# Nanobody substitutions against a Spirochaetaceae nucleotidyltransferase domain

The starting design is a 115-residue nanobody directed at a nucleotidyltransferase domain-containing protein from a Spirochaetaceae bacterium.

Target sequence: MSGDTTVVVSDEFRADVERAIEVLRSEGAKEIYVFGSIVEPESQRSPSDLDLAVSGLPPERFFHVHGVLLGELEHEFDLVDLDQDSRFVRALREWGTLERVG

Starting nanobody: EVQLVESGGGLVQAGESLRLSCAASGSDYPYLMQGWYRQPPGKQREGVAAIYRGGDEKYAESVKGRFAISKANAKNTVYLQMNSLRPEDTAVYYCKVEVRRNEYWGQGTQVTVSS

In silico complex, binder last:
Amino acid sequence: MSGDTTVVVSDEFRADVERAIEVLRSEGAKEIYVFGSIVEPESQRSPSDLDLAVSGLPPERFFHVHGVLLGELEHEFDLVDLDQDSRFVRALREWGTLERVG
Amino acid sequence: EVQLVESGGGLVQAGESLRLSCAASGSDYPYLMQGWYRQPPGKQREGVAAIYRGGDEKYAESVKGRFAISKANAKNTVYLQMNSLRPEDTAVYYCKVEVRRNEYWGQGTQVTVSS
């Protein structure tokens, strides 16, 4: 695996990340992040999930965008709304590694 | 193969309540999304409420404060509690789930709210 001083996203995931950025920005997202296993090398035993986090996306557009990404991305994904006040979001902000991609 | 069983629709008066349920079976994988859409007469299907993996609950602006989504994980069942119903809530309501890379839809249940 190539080392680097920045988050490394393989070419396979890079295309999905770029597509996700395009969709999310077109729907009004302000900030777009990746987190979780995608920002580190993935185990060879199973497919990697693409963990995405977004801010500034209106709730009604979230329904739409989630469905669009389900159809357009090659990998399984999660989309987390950073504007949500939930235990998970608070934990992600406090202890998670968020890498801004858009 | 995911199977969806919807129930709870019907005809009610404005101001009354209904509870929809959607029991899902046939998947050993976590659900990425469980929720409800609706299609009002002559209009496009629109999202109403959903629970996403990670705990996010989302509501359409028009139903916030009146509708509440919940789930019973042991039964793989999602519920939509619809309070203070209005005639504009009249629609066919569809259960939707996302599992792995696939989406599954229920056959729909009619909710009619008369004034």
């Amino acid at each position: 695996m190539s080392g680097d001083t920045t988050v490394v996203v393989s070419d396979e995931f890079r295309a999905d990340v770029e597509r996700a950025i395009e969709v999310l920005r077109s729907e009004g997202a302000k900030e777009i992040y990746v987190f979780g296993s995608i920002v580190e090398p993935e185990s060879q035993r199973s497919p990697s999930d693409l963990d995405l986090a977004v801010s500034g996306l209106p709730p009604e557009r979230f329904f739409h965008v989630h469905g669009v990404l389900l159809g357009e991305l090659e990998h399984e994904f999660d989309l987390v709304d950073l504007d949500q006040d939930s235990r998970f979001v608070r934990a992600l902000r406090e202890w998670g590694t968020l890498e801004r991609v858009g | 193969e995911v199977q969806l069983v919807e129930s709870g629709g019907g005809l009610v008066q404005a101001g009354e309540s209904l509870r929809l349920s959607c029991a899902a079976s046939g998947s050993d994988y976590p659900y990425l999304m469980q929720g409800w859409y609706r299609q009002p007469p002559g209009k496009q299907r629109e999202g109403v409420a959903a629970i996403y993996r990670g705990g996010d609950e989302k509501y359409a602006e028009s139903v916030k404060g009146r509708f509440a989504i919940s789930k019973a994980n042991a039964k793989n069942t999602v519920y939509l509690q619809m309070n203070s119903l209005r005639p504009e809530d009249t629609a066919v309501y569809y259960c939707k789930v996302e599992v792995r890379r696939n989406e599954y839809w229920g056959q729909g249940t009619q909710v009619t709210v008369s004034s």

All structures and effects on binding described here come from computation, not from experiment. Residues are numbered sequentially along each chain, without an antibody numbering scheme.

The nanobody sits on the target through CDR2 and CDR3. In CDR2, A50, Y52 and K58 rest against a helical patch formed by target F62, F63 and H66. K58 also reaches target D81 and Q84, while R53 forms salt bridges with target D49 and D78. In CDR3, E98 meets target H66 and L70, R100 pairs with target E76, and R101 hydrogen-bonds to the backbone of target L73 and E74.

Each round tests one nanobody substitution against the incumbent, the best design so far.

## Round 1: D56S

D56S, in CDR2, is predicted to impair binding. The aspartate only grazes target Q84, and the serine variant cannot be placed with confidence. So marginal a contact does not explain the loss.

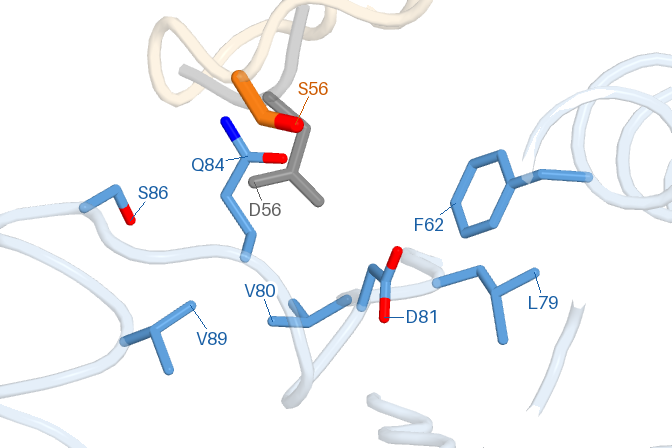
D56S overlaid on the earlier pose near target D81 and Q84, with the old side chain gray, the new one orange and target residues blue. Here and below, any dashes link polar atoms that lie close in one sampled model; some don't hold up in repeat predictions, and the text doesn't count them.

## Round 2: E98L

With E98L in CDR3, the modelled interaction gets weaker. The glutamate hydrogen-bonds to target H66 and lies against L70, whereas the leucine variant has no reliable pose. Leucine might suit the hydrophobic L70, but it probably cannot make up for the missing carboxylate.

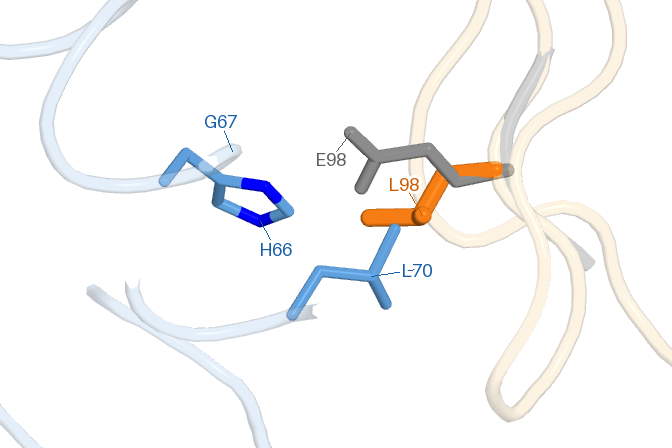
E98L superimposed on the earlier pose, beside target H66 and L70.

## Round 3: R53G

Replacing CDR2's R53 with glycine is predicted to impair binding. The salt bridges to target D49 and D78 have no counterpart in glycine, and the variant's placement is uncertain. This acidic patch appears to need a positive partner.

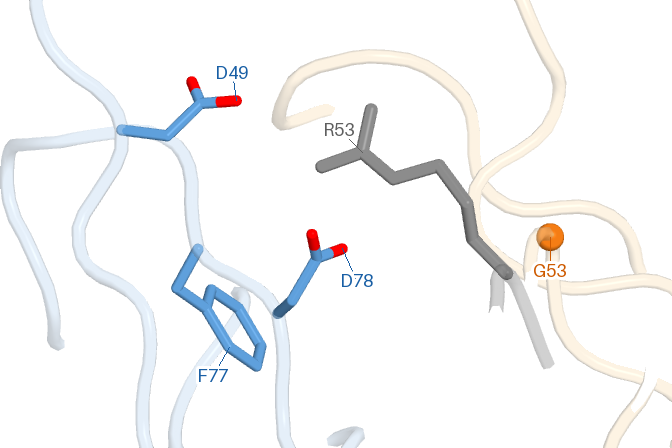
R53G overlaid on the earlier pose, with target D49, F77 and D78.

## Round 4: R100Y

R100Y weakens the modelled interaction. The CDR3 arginine pairs with target E76 in a loop, and no dependable pose emerges with tyrosine. A neutral ring cannot form that salt bridge, which may account for the loss. The starting design remains the incumbent.

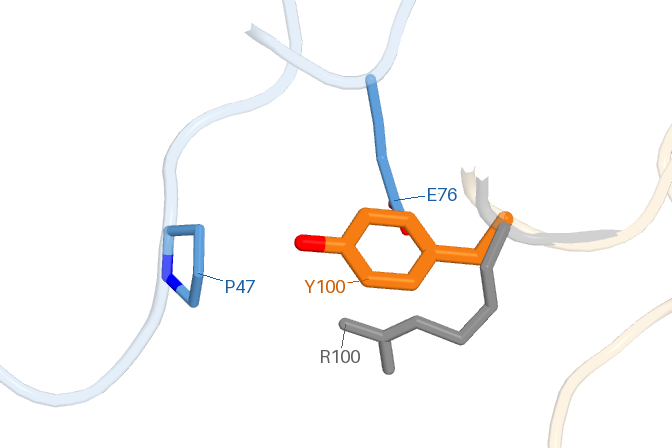
R100Y set on the earlier pose, near target P47 and E76.

## Round 5: K58H

K58H, in CDR2, is predicted to improve binding. Lysine lies against target F62, F63 and D81, with a salt bridge to D81 and a hydrogen bond to Q84. Histidine trades the salt bridge for a hydrogen bond, keeps the other contacts and extends its packing to target P59 and Q84. A compact, polar ring seems well suited to this border between aromatic and polar residues.

Elsewhere, nanobody L32 settles against target E76, and R101 moves a backbone hydrogen bond from target E74 to G71. K58H is carried forward.

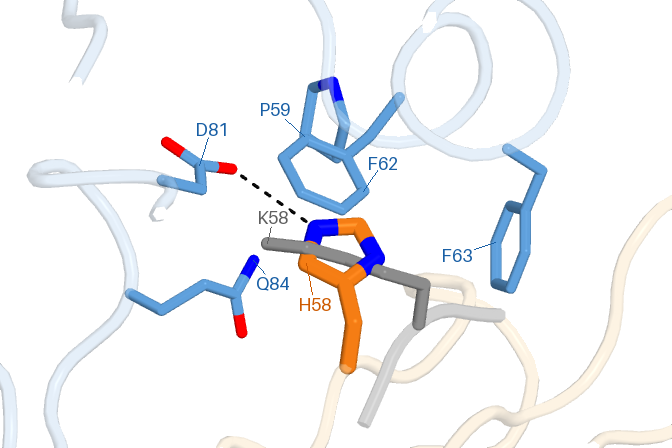
K58H among target P59, F62, F63, D81 and Q84.

## Round 6: H58Y

The modelled interaction gets much weaker with H58Y. Histidine fits among target P59, F62 and F63 while bonding to D81 and Q84, but tyrosine yields no trustworthy pose. Aromatic character alone seems insufficient: the longer side chain may not fit, or may put its polar group in the wrong place.

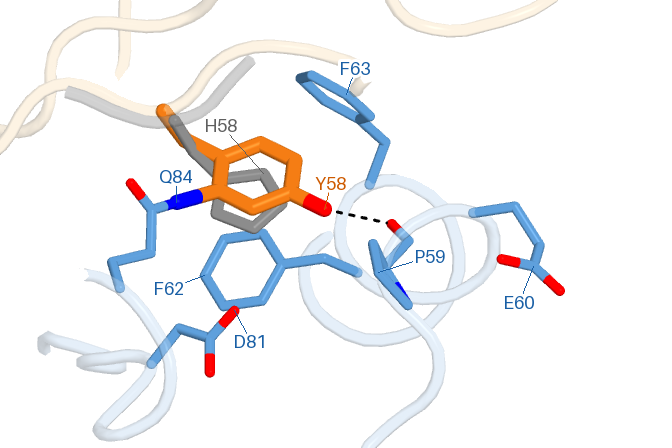
H58Y with target P59, F62, F63, D81 and Q84.

## Round 7: E98Q

E98Q is predicted to impair binding severely. In place of glutamate's contacts with target H66 and L70, there is no convincing arrangement of the complex. Glutamine has almost the same shape and can still form hydrogen bonds, so the result points to the negative charge as the important property.

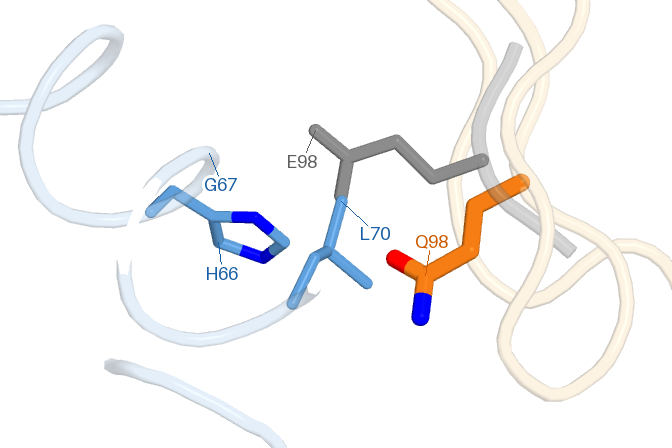
E98Q beside target H66, G67 and L70.

## Round 8: E98H

Histidine at position 98 makes the modelled interaction weaker. It keeps the hydrogen bond to target H66 and the contact with L70, and even adds packing against H66. These contacts do not explain the decline, although the loss of negative charge again fits it.

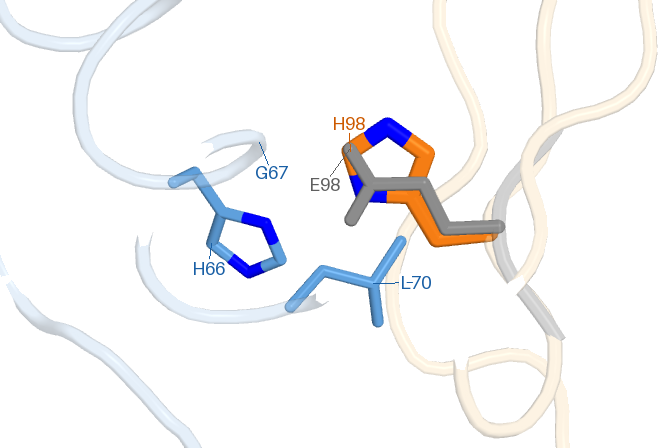
E98H next to target H66 and L70.

## Round 9: E98D

E98D leaves predicted binding essentially unchanged. The shorter aspartate still touches target L70 but no longer hydrogen-bonds to H66, and nanobody H58 loses its bond to target D81. Across the variants at position 98, retaining an acid appears to matter more than retaining the H66 bond. The incumbent keeps E98.

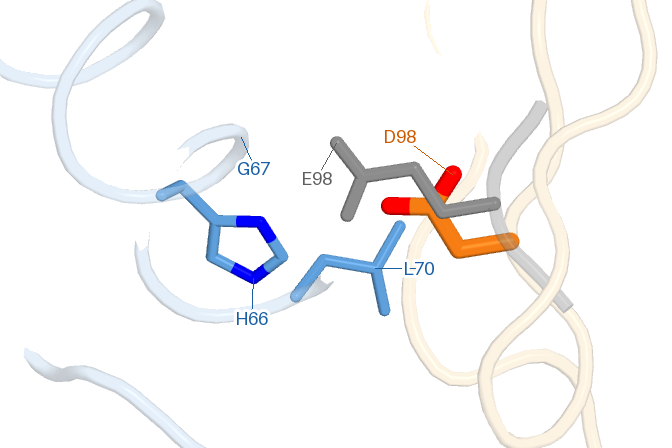
E98D near target H66, G67 and L70.

## Round 10: R53A

R53A greatly weakens the modelled interaction. In the incumbent, R53 forms salt bridges with target D49, E76 and D78, while the alanine variant finds no settled position. Alanine lacks glycine's unusual flexibility, so the shared loss more likely reflects the missing long, charged side chain.

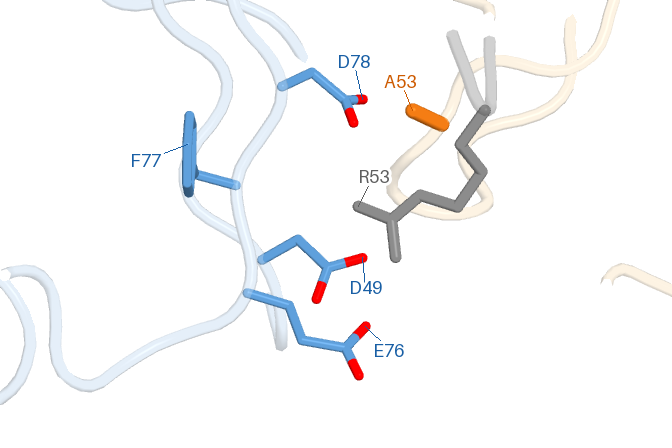
R53A facing target D49, E76 and D78.

## Round 11: H58I

A large drop in predicted binding follows H58I. The isoleucine variant cannot be positioned reliably. Its branched hydrocarbon could in principle lie against target F62 and F63, but it offers nothing like histidine's hydrogen bonding to the polar D81 and Q84. The K58H design stays as the incumbent.

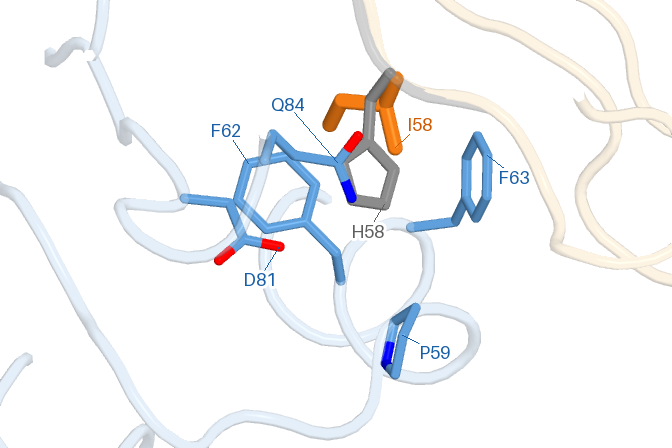
H58I overlaid on the earlier pose, with target F62, F63, D81 and Q84.

## Round 12: G54Y

With G54Y in CDR2, the modelled interaction gets stronger. Glycine makes no consistent contact, whereas tyrosine packs against target F35, D51, D78 and F88 and hydrogen-bonds to D51. The ring probably helps by covering surface that the nanobody had left unused, including the target's phenylalanines.

The rest of the interface adjusts. Nanobody R100 engages target E76 as L32 and R53 release it, and H58 exchanges its hydrogen bond to target D81 for one to the P59 backbone. G54Y joins K58H in the incumbent.

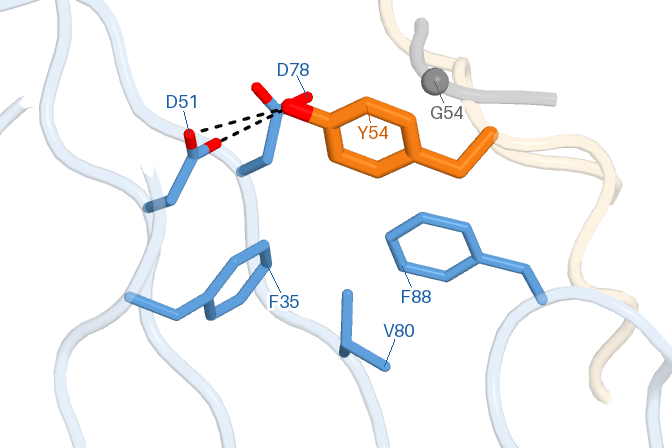
G54Y against target F35, D51, D78, V80 and F88.

## Round 13: A50Q

A50Q, in CDR2, is predicted to impair binding. Alanine just brushes target F63, and glutamine packs against it more fully. New contacts also appear from nanobody Y37, Y52 and D56, but Y54 loses its hold on target F35 and D51. The extra bulk may shift the loop enough to unseat that ring.

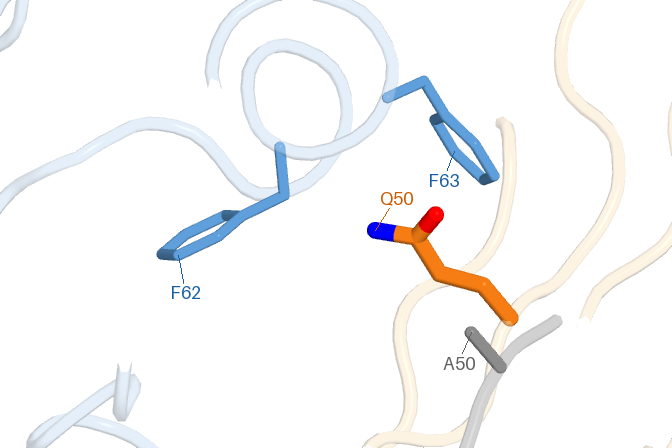
A50Q beside target F62 and F63.

## Round 14: N102R

N102R, in CDR3, makes little difference to the modelled interaction. Asparagine is barely within reach of target L70, and arginine has no persistent partner. A few contacts fade elsewhere, including the bond from nanobody E98 to target H66. Added positive charge seems to offer nothing without an acid to meet, and N102 is retained.

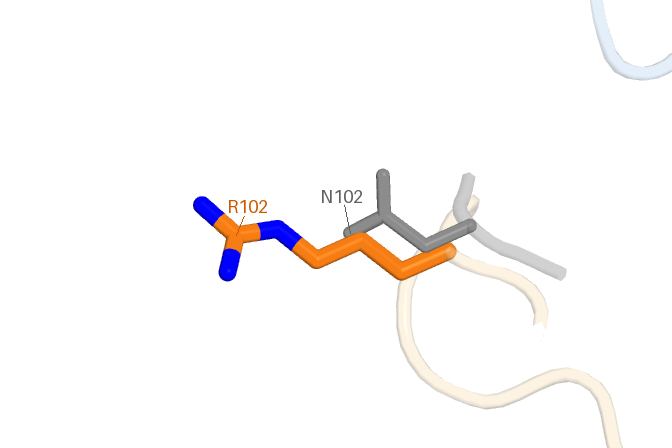
N102R, with no target residue close enough to be drawn.

## Round 15: L32R

L32R, in CDR1, is predicted to improve binding substantially. Leucine only skims target F77 and D78. Arginine lies along target D49 and E76 and forms salt bridges with both, as well as with D78. Its length and positive charge plausibly complement this acidic cluster far better than a hydrocarbon does.

The gain comes despite lost contacts between nanobody Y37 and target F63, and between nanobody H58 and target P59. The incumbent now carries L32R/G54Y/K58H.

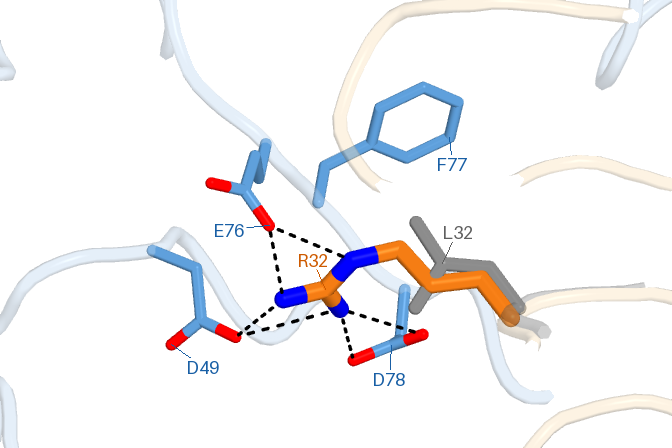
L32R with target D49, E76, F77 and D78.

## Round 16: A50I

The modelled interaction gets weaker with A50I. Isoleucine touches target F62 as well as F63, but nanobody Y52 loses its own contact with F62. The charged network also rearranges: nanobody R32 swaps target E76 for D51 and approaches the like-charged target R45, while nanobody R53 loses target D49. Since polar and hydrophobic replacements both fare worse than alanine, size is the likely problem.

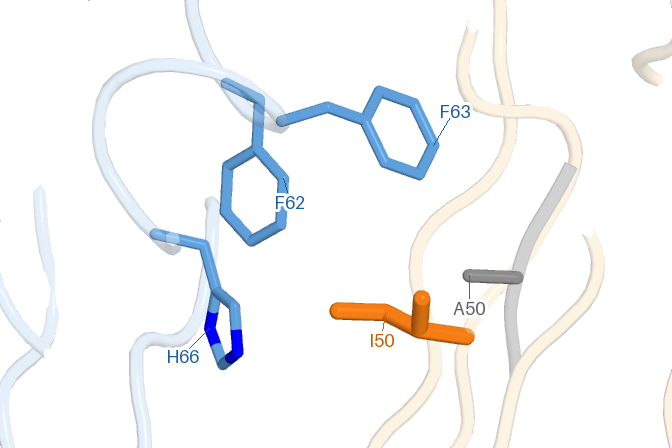
A50I near target F62, F63 and H66.

## Round 17: Y54I

Y54I is predicted to impair binding. The incumbent's tyrosine spans target F35, D51, D78, V80 and F88, but isoleucine reaches only D78 and F88. Nanobody R53 also stops packing against target D78, and scattered new contacts do not compensate. A hydrophobic side chain without the ring's breadth appears inadequate.

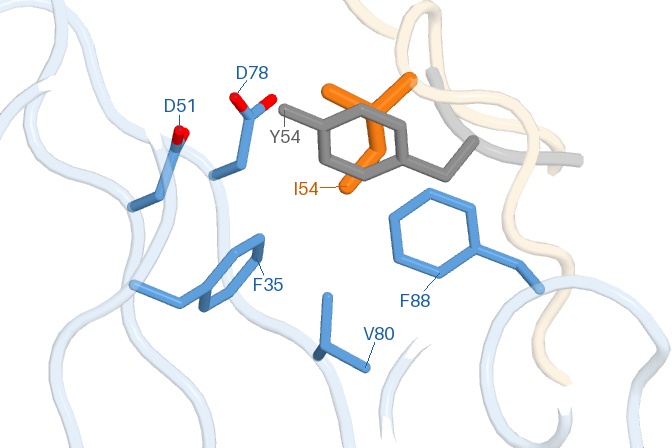
Y54I among target F35, D51, D78, V80 and F88.

## Round 18: Y54N

Asparagine at position 54 weakens the modelled interaction. Of tyrosine's partners on the target, it retains only F88. Although asparagine can form hydrogen bonds, it does not reproduce the one to target D51, and it is probably too small to cover this surface.

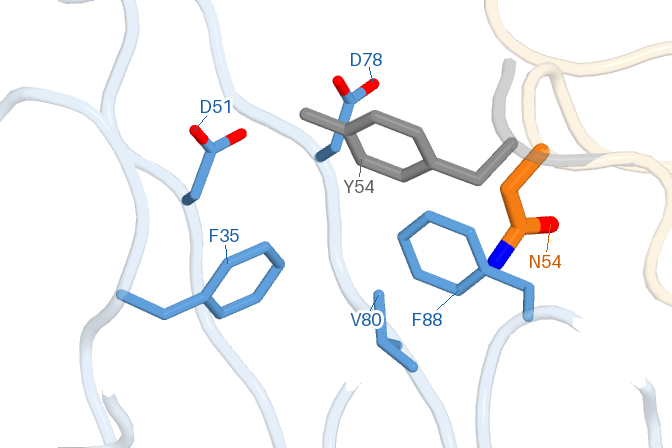
Y54N with target F35, D51, D78 and F88.

## Round 19: Y54F

Predicted binding holds about level with Y54F. Phenylalanine gives up the contact and hydrogen bond with target D51 but still packs against F35, D78, V80 and F88. This comparison isolates the hydroxyl and suggests that the ring supplies most of the benefit. The incumbent keeps Y54.

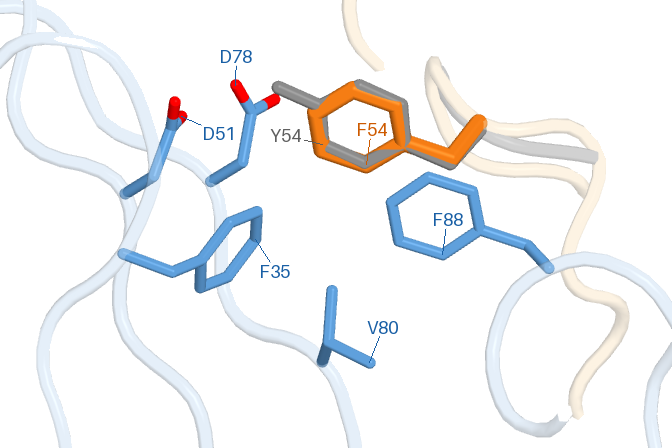
Y54F against target F35, D78, V80 and F88.

## The final design: L32R/G54Y/K58H

The best design overall is L32R/G54Y/K58H. Its predicted binding is much stronger than that of the starting nanobody, and its interface is modelled with confidence.

Final nanobody: EVQLVESGGGLVQAGESLRLSCAASGSDYPYRMQGWYRQPPGKQREGVAAIYRYGDEHYAESVKGRFAISKANAKNTVYLQMNSLRPEDTAVYYCKVEVRRNEYWGQGTQVTVSS

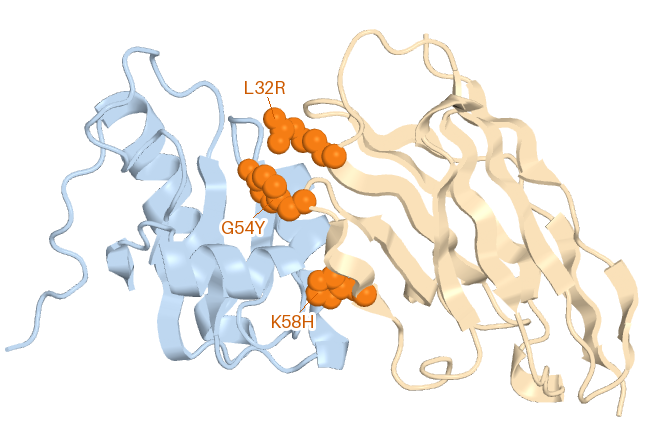
The final complex, with the target pale blue, the nanobody pale orange and the side chains of R32, Y54 and H58 as orange spheres.

## What this target wants from a binder

The predictions favor long, positive side chains facing the target's acidic cluster of D49, D51, E76 and D78. Arginines at nanobody positions 32, 53 and 100 serve this role, while R101 lies along the neighboring target loop from L73 to E76. An extra arginine at 102, without a partner, brings no predicted gain.

Nanobody position 54 is best filled by an aromatic ring, tyrosine or phenylalanine, that spans target F35, D78, V80 and F88. At the helical patch of target F62, F63 and H66, the favored arrangement is a small alanine at 50, the original tyrosine at 52 and histidine at 58, which also touches target Q84. Position 98, beside target L70, prefers an acid, either glutamate or aspartate.

The predictions argue against removing the arginine at 53 or 100, enlarging 50, losing the acid at 98, placing tyrosine or isoleucine at 58, and using smaller, nonaromatic residues at 54. They also favor aspartate over serine at 56, for reasons the contacts leave open. An added contact is not enough to recommend a substitution, since it can displace neighbors that contribute more.